Antibody variants against a Limosilactobacillus fermentum hydrolase-fold protein

The starting design is an antibody Fv that sits across strands and a helix of an alpha/beta hydrolase fold-3 domain-containing protein from Limosilactobacillus fermentum. All structures and effects on binding described here are computed predictions, with no laboratory measurement behind them.

Target sequence: MNSRRVIKQDVWIERPDHSNLRLAIFRAKQVATKHPATGILWLHGGGYALETAENALVYAEQLVADGRSVMVAPEYTTSALAPYPAALDDCYLALTWLRDNATRFGVNPNQLVVGGDSAGEGLTAAVCLRARDQGDVKIDW

Starting design: VH: QVQLVQSGAEVKKPGASVKVSCKAFGYISTKYIIHWVRQAPGQGLEWVGWIGISSGDTNYAQKFQGRVTMTRDTSISTAYMELSRLRSDDTAVYYCARLNMSHQILDIWGQGTMVTVSS VL: DIQMTQSPSSVSASVGDRVTIACRASESIIFALNWYQQRPGKAPQLLIYAASKLHSGVPSRFSGSGSGTDFTLTINSLQPEDFATYYCQQDLDEPWTFGGGTKLEIK

A model of the two together, with the target as the first chain:
């Protein structure tokens, strides 16, 4: 799925067990000016076979098209494939990757937010709690 | 330690095809991406495209669309790049490179495969 | 496609000199710029990524700066092993594109 105002690109990152996690990166086709961008970790919800990281494009059109945000949507391991904490671990790995790669996209690593729809909202809360408990990633309001 | 080893030099006539291999050592996963970059003699670097080894997904630079095919054999950790309908300006060293997934950079390169196209 | 233009195409310099190489993108690439060193007969080796971040094992005499469309590689106190060709490369959009190269030669 491709928008004329938003570019989607795939990135694979390595899990601790050396398997790979796919991240869908959404950013504006037109590069934002001098403003530091907000980094958005987007956690899709819904049905496992029918909902993927690509479903975030609808939200990316609204959130990143003006060039002031960059969105990262992990294709996290769903509960159908592995029990807790597999999904949370994947989402947190994606969050730390976003922090570590923020500079490349002009994202301020101190302006990271986590959001999601449906089942992704519960993961949002869990990610925020882990970030607070571990203190290694700052999440903005 | 990850290392990429490419197949040996090739000499081809115009109109032929060439298939270059790139074998990965030190991988424990089949989920990785190989990029291909070429360099004509005395010239700069030119990106050809990439292949995802697990998925088989590919993306080719438009210049090569229709002439390049990237494939893989996951059982032997090997990526392939095939270029068809060769012409003299395809003469180049062809490099494979592994994408470093942490920073999305090409940090491990094969030694290069010289492909010479001459009549 | 995003075109990358390097200048100069070649530089003559002596051991100990400071050398600066410029790279310009045809449109903003934010900070998505990498620098490579290629010694004769060898594959390229990554020096700098994200415009200014030094790749592991690269000597600190190498540094990168810039953003948007204008970028610079600086080599302080040139060493004999630094005589090579240097390429910039953008990785913001596919196709990934390289500059034409800057050959650094011993004077």
């Amino acid at each position: 799925m491709n928008s004329r105002r938003v570019i989607k690109q795939d990135v694979w990152i390595e899990r601790p067990d050396h398997s790979n996690l796919r991240l869908a990166i959404f950013r504006a086709k037109q590069v934002a000016t001098k403003h530091p961008a907000t980094g958005i970790l987007w956690l899709h919800g819904g049905g496992y076979a029918l909902e993927t990281a690509e479903n975030a494009l609808v939200y990316a059109e609204q959130l990143v098209a003006d060039g002031r945000s960059v969105m990262v949507a992990p294709e996290y391991t769903t509960s159908a494939l592995a029990p807790y904490p597999a999904a949370l671990d994947d989402c947190y790995l994606a969050l730390t990757w976003l922090r570590d790669n923020a500079t490349r996209f002009g994202v301020n690593p101190n302006q990271l937010v986590v959001g999601g729809d449906s089942a992704g909202e519960g993961l949002t809360a869990a990610v925020c709690l882990r970030a607070r408990d571990q203190g290694d990633v700052k999440i903005d309001w | 330690q990850v290392q990429l080893v490419q197949s040996g030099a090739e000499v081809k006539k115009p109109g032929a095809s060439v298939k270059v291999s790139c074998k990965a050592f030190g991988y424990i996963s089949t989920k990785y991406i190989i990029h291909w970059v070429r360099q004509a003699p005395g010239q700069g670097l030119e990106w050809v495209g990439w292949i995802g080894i697990s998925s088989g997904d590919t993306n080719y630079a438009q210049k090569f669309q229709g002439r390049v095919t990237m494939t893989r054999d996951t059982s032997i950790s090997t990526a392939y790049m095939e270029l068809s309908r060769l012409r003299s300006d395809d003469t180049a060293v062809y490099y494979c490179a592994r994408l470093n997934m942490s920073h999305q950079i090409l940090d491990i390169w094969g030694q290069g495969t010289m492909v010479t196209v001459s009549s | 496609d995003i075109q990358m233009t390097q200048s100069p195409s070649s530089v003559s310099a002596s051991v100990g000199d400071r050398v600066t190489i410029a790279c310009r993108a045809s449109e903003s690439i934010i900070f998505a710029l990498n620098w490579y060193q290629q010694r004769p007969g060898k594959a390229p080796q990554l020096l700098i990524y994200a415009a200014s971040k030094l790749h592991s094992g690269v000597p600190s005499r190498f540094s990168g700066s810039g953003s948007g469309t204008d970028f610079t590689l600086t080599i302080n106190s040139l060493q004999p092993e630094d005589f090579a060709t240097y390429y910039c490369q953008q990785d913001l959009d596919e196709p990934w594109t390289f500059g034409g190269g800057t050959k650094l030669e011993i004077k």

Antibody residues carry H: for the heavy chain or L: for the light chain, and target residues have no prefix. Numbering runs sequentially along each chain.

On the heavy side, H:W50 rests against W12, while H:M101, H:S102 and H:Q104 in CDR-H3 span the strand bearing W12 and the helix bearing W97. The light chain gathers around T103, R104 and F105 and reaches over to R27 and V31. Each variant is made from the best design so far, called the parent, and compared with it.

What does L:D91Y do in CDR-L3, where the aspartate holds R104 through a salt bridge and a backbone hydrogen bond? The variant comes out behind in the prediction. It cannot be placed on the target with confidence, so its contacts are unknown. A likely cause is that a bulky, neutral tyrosine cannot pair with the arginine's positive charge as aspartate does.

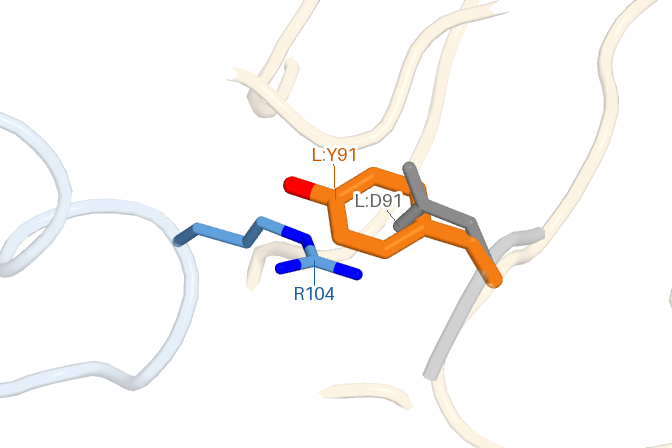
L:D91Y is laid onto the parent's pose beside R104, with the old side chain gray, the new one orange and the target blue. Each close-up shows one of several predicted models, with close polar atoms joined by dashes; the text counts only contacts that most of the models share.

How does L:L92F fare next door, where the leucine lies against R27 and makes a backbone hydrogen bond to it? The prediction puts this variant behind the parent. Its pose is uncertain, so we can only suppose that a wide, rigid ring fits the space less well than leucine, although both are hydrophobic.

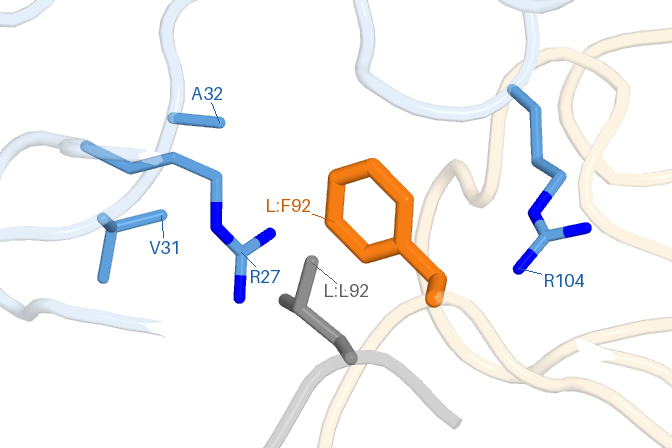
L:L92F is shown with target residues R27, V31, A32 and R104.

What follows from L:F31N in CDR-L1, which replaces a ring resting on T103, R104 and G106? This variant comes out behind, and the starting design remains the parent. No reliable pose emerges to explain why, so the result says little about how asparagine would fit here in another design.

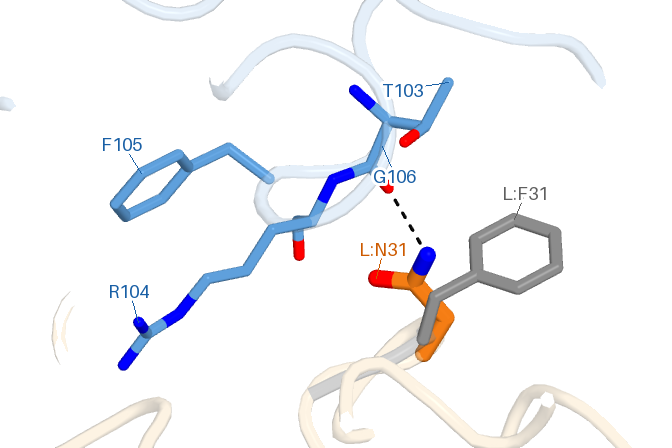
L:F31N is shown beside T103, R104, F105 and G106.

What happens with H:K31A in CDR-H1, where the lysine only grazes N20? The variant comes out far ahead in the prediction and becomes the parent. Alanine nestles against E14, H18 and S19 and forms a backbone hydrogen bond with N20, while H:S29 gains a hydrogen bond to E14. The long lysine probably holds the loop away from the target, whereas a methyl group lets it settle close.

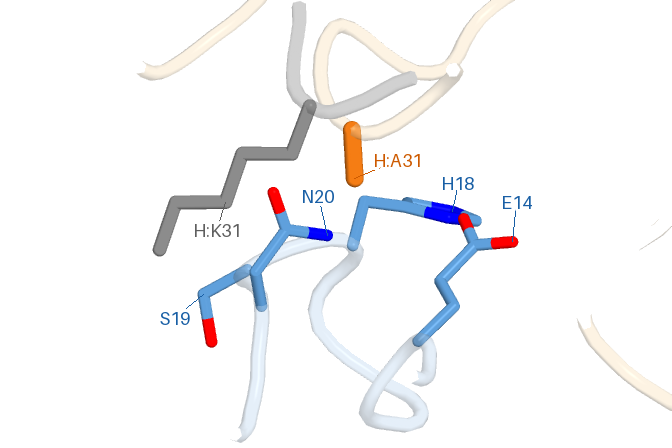
H:K31A is shown with E14, H18, S19 and N20, with the old binder laid onto the new pose.

How do L:I29V and L:F31R work together, given that the isoleucine brushes R104 and the phenylalanine lies on T103, R104 and G106? The pair comes out ahead, and both mutations are carried forward. Valine still only brushes R104. Arginine keeps the packing on T103 and R104, leaves G106, and hydrogen bonds to R104 backbone to backbone. A flexible, polar side chain may let the two backbones meet more easily, but neither mutation can be credited alone.

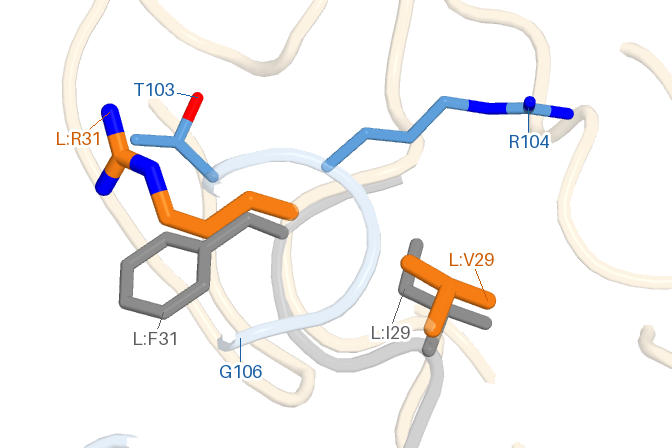
L:F31R and L:I29V appear with T103, R104 and G106.

What comes of combining H:S54N with H:Q104W? The serine skims N20, while the glutamine packs against V11 and W97 and hydrogen bonds to the backbone of W12. This variant falls far behind in the prediction and has no trustworthy pose. Tryptophan may be too large for the glutamine's place between strand and helix and unable to reproduce its hydrogen bond, though H:S54N could share the blame.

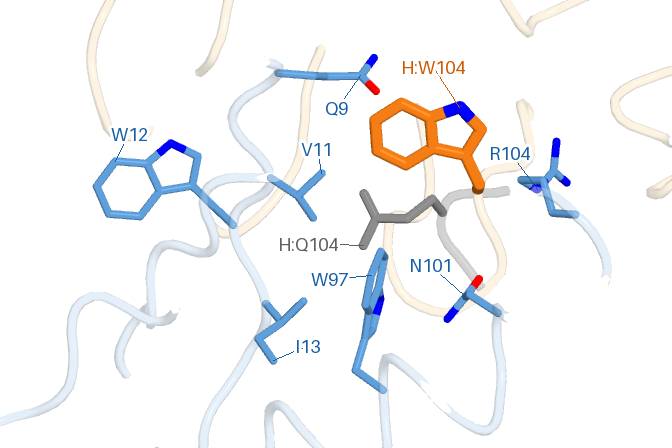
H:Q104W is shown among Q9, V11, W12, I13, W97, N101 and R104.

What does H:G52L change in CDR-H2, where the glycine has no consistent contact with the target? The variant comes out ahead in the prediction and is the new parent. Leucine packs against W12, and H:S54 gains a hydrogen bond to N20. The added hydrophobic side chain plausibly fills a gap beside the target's indole ring, extending the cover that H:W50 provides.

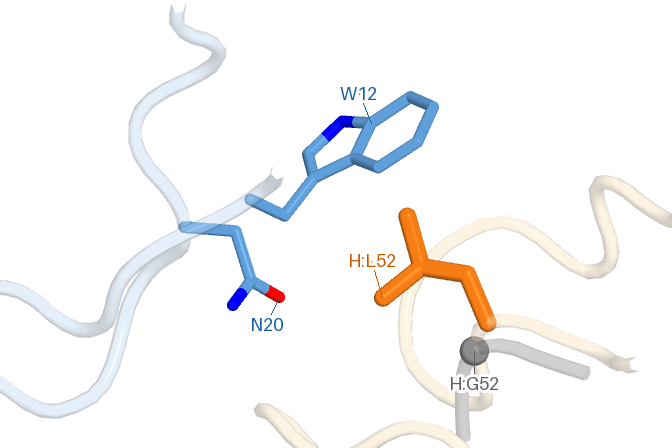
H:G52L is shown with W12 and N20.

Where do H:T30S and L:K53M leave the design, when the threonine grazes N20 and the lysine lies against T103? The prediction has the variant about level with the parent, which stays. Serine grazes N20 in the same way, and methionine makes no lasting contact. Unless the two mutations offset each other, the lysine's packing seems to contribute little.

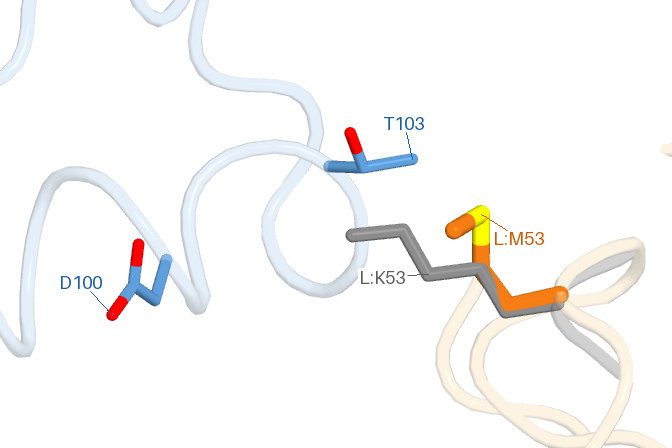
L:K53M appears near D100 and T103.

What is the effect of L:R31S with L:A32L? The arginine rests on T103 and R104, and both old residues hydrogen bond through their backbones to the backbone of R104. The pair comes out behind. Serine only skims T103 and R104, while leucine presses on R104 and F105. H:H103 gains a backbone hydrogen bond to R104, but L:D91 loses its own. Reduced packing at one position, added bulk at the next, or both may disturb the fit around R104.

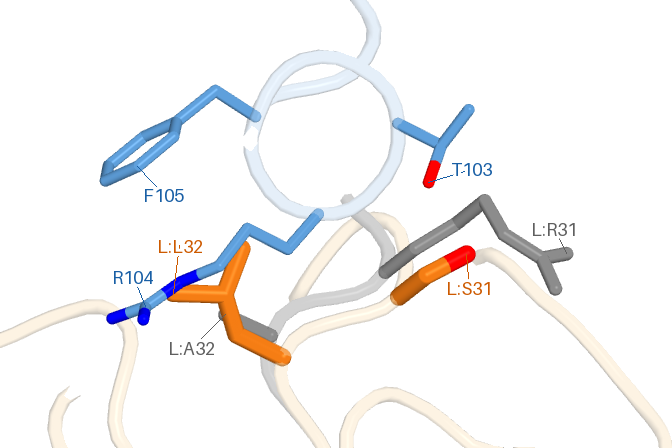
L:R31S and L:A32L are shown with T103, R104 and F105.

How does H:A31Y compare with the parent, whose alanine sits against E14, H18 and S19? In the prediction it comes out behind. Tyrosine touches H18, S19 and N20 but not E14, and H:I28 loses its packing on H18. With lysine and tyrosine both trailing alanine, this position appears to need a side chain small enough to let the loop lie close.

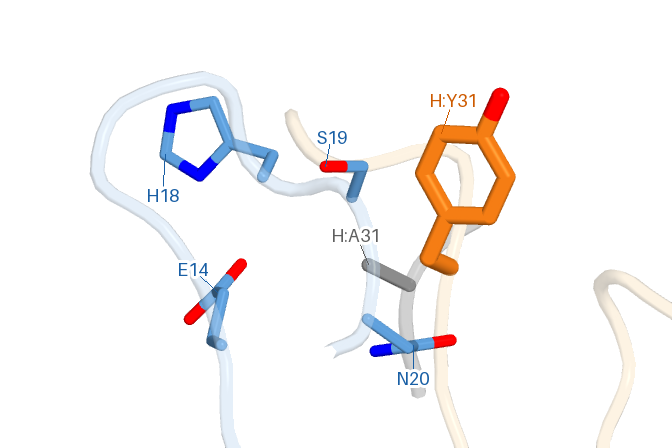
H:A31Y is shown beside E14, H18, S19 and N20.

What does H:H103T do in CDR-H3, where the histidine makes only glancing contact with D100 and N101? The variant comes out about even and is not kept. Threonine brushes N101, and L:K53 gains a hydrogen bond to the backbone of D100. Meanwhile H:M101 loses its packing on E14 and its backbone hydrogen bond to W97. These shifts may cancel, or each may matter little.

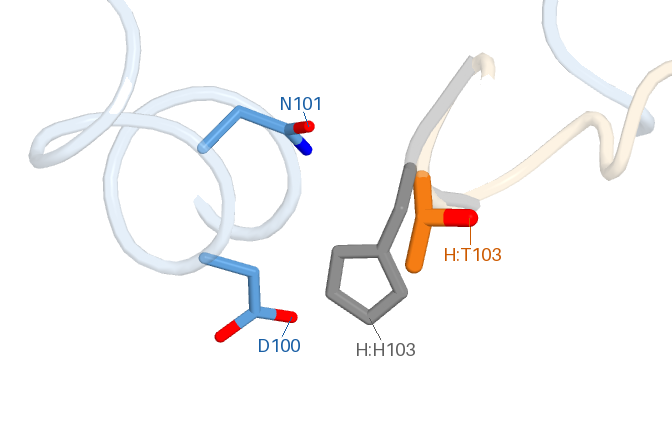
H:H103T appears with D100 and N101.

What if H:H103Y is paired with L:R31N? The histidine skims D100 and N101, and the arginine lies on T103 and R104, bonding to the latter backbone to backbone. The prediction is essentially unchanged, so the parent stands. Tyrosine packs against D100. Asparagine preserves the arginine's contacts and adds a hydrogen bond to the backbone of T103. Since asparagine here trails phenylalanine in the starting design, its effect seems to depend on the rest of the antibody.

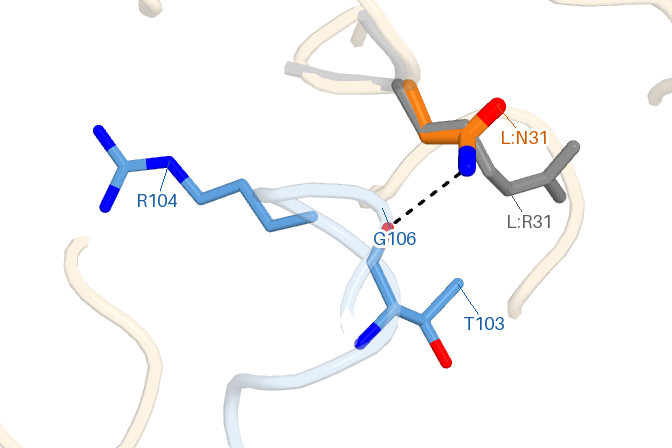
L:R31N is shown with T103, R104 and G106.

And what of L:R31K alone, replacing that same arginine on T103 and R104? It finishes about level with the parent and is not carried forward. Lysine retains only the packing on T103. The arginine's contacts with R104, including the backbone hydrogen bond, therefore look dispensable in this parent.

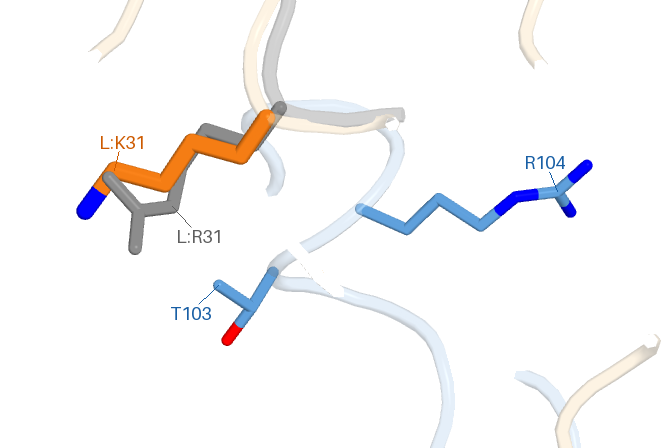
L:R31K is shown beside T103 and R104.

How does the design respond to L:D93A, at an aspartate that forms a salt bridge with R27? The variant comes out neither ahead nor behind, and the parent stays. Alanine makes only faint contact with R27. One possible reason is that a salt bridge can cost about as much in lost contact with water as it returns in attraction.

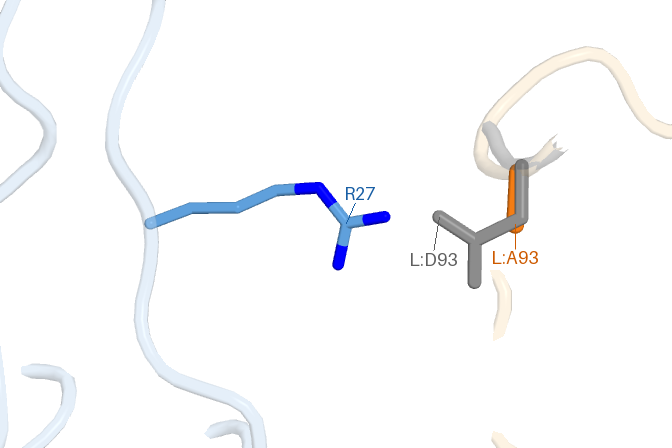
L:D93A is shown with R27.

What results from H:S29Y together with H:S102Y? The first serine touches H18, and the second makes backbone hydrogen bonds to W97 and N101. The prediction is roughly a tie, and neither mutation is kept. H:Y29 still touches H18. H:Y102 retains the backbone bonds, packs against W97 and D100, and hydrogen bonds to D100 and the backbone of T96. New hydrogen bonds also join H:Y27 to E14 and H:H103 to N101. However, H:I28 comes off H18, and H:M101 loses its E14 packing and its backbone bond to W97, which may offset the gains.

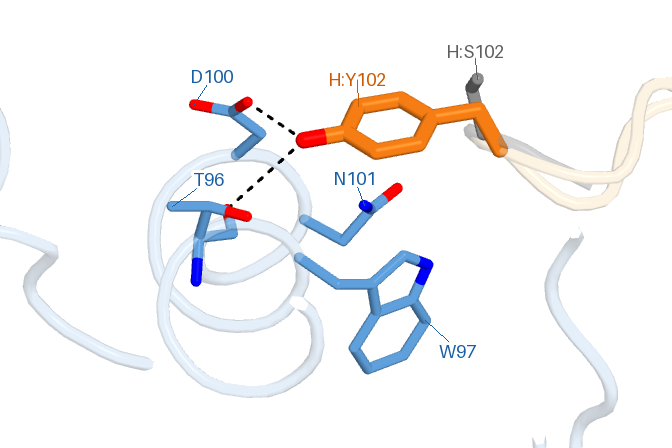
H:S102Y appears among T96, W97, D100 and N101.

How do H:I28L and H:S102D fare, with the isoleucine resting on H18 and the serine's backbone bonded to W97 and N101? They come out about level, leaving the parent in place. Leucine has no stable contact, while aspartate keeps the backbone bonds. Serine, tyrosine and aspartate all preserve those bonds, which probably explains the tolerance at H:102.

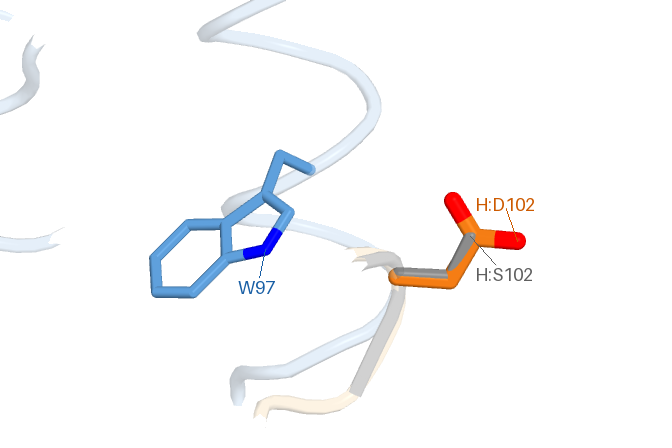
H:S102D is shown beside W97.

The best design overall carries H:K31A, H:G52L, L:I29V and L:F31R. It comes out far ahead of the starting design in the prediction, and its interface is modelled with confidence.

Final design: VH: QVQLVQSGAEVKKPGASVKVSCKAFGYISTAYIIHWVRQAPGQGLEWVGWILISSGDTNYAQKFQGRVTMTRDTSISTAYMELSRLRSDDTAVYYCARLNMSHQILDIWGQGTMVTVSS VL: DIQMTQSPSSVSASVGDRVTIACRASESVIRALNWYQQRPGKAPQLLIYAASKLHSGVPSRFSGSGSGTDFTLTINSLQPEDFATYYCQQDLDEPWTFGGGTKLEIK

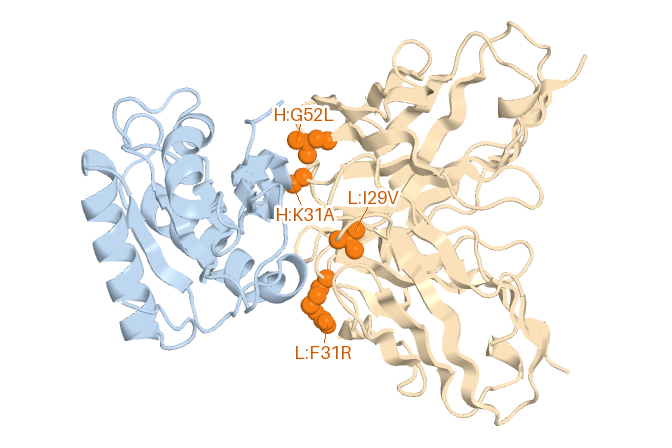
The whole final complex shows the target in pale blue, the binder in pale orange and the side chains that differ from the start as orange spheres.

The predictions favor a binder that lies close along the target's strands while holding the helix that carries R104. On the strand side, that means a small residue such as alanine at H:31 against E14, H18 and S19, and hydrophobic cover for W12, with leucine at H:52 joining H:I33, H:W50 and H:M101. Glutamine at H:104 appears well suited to bridging strand and helix, though the evidence comes from a paired mutation. On the light chain, the predictions favor aspartate at L:91 opposite R104 and leucine at L:92 against R27 and F105. Arginine or lysine serves at L:31, alongside L:V29 and a small L:A32.

The substitutions tried at H:28, H:29, H:30, H:102, H:103, L:53 and L:93, many of them in pairs, leave predicted binding about the same even when they add contacts. The changes to avoid are long or bulky side chains at H:31, aromatic rings at L:91 or L:92, L:F31N alone in the starting design, and the pairings of H:S54N with H:Q104W and of L:R31S with L:A32L.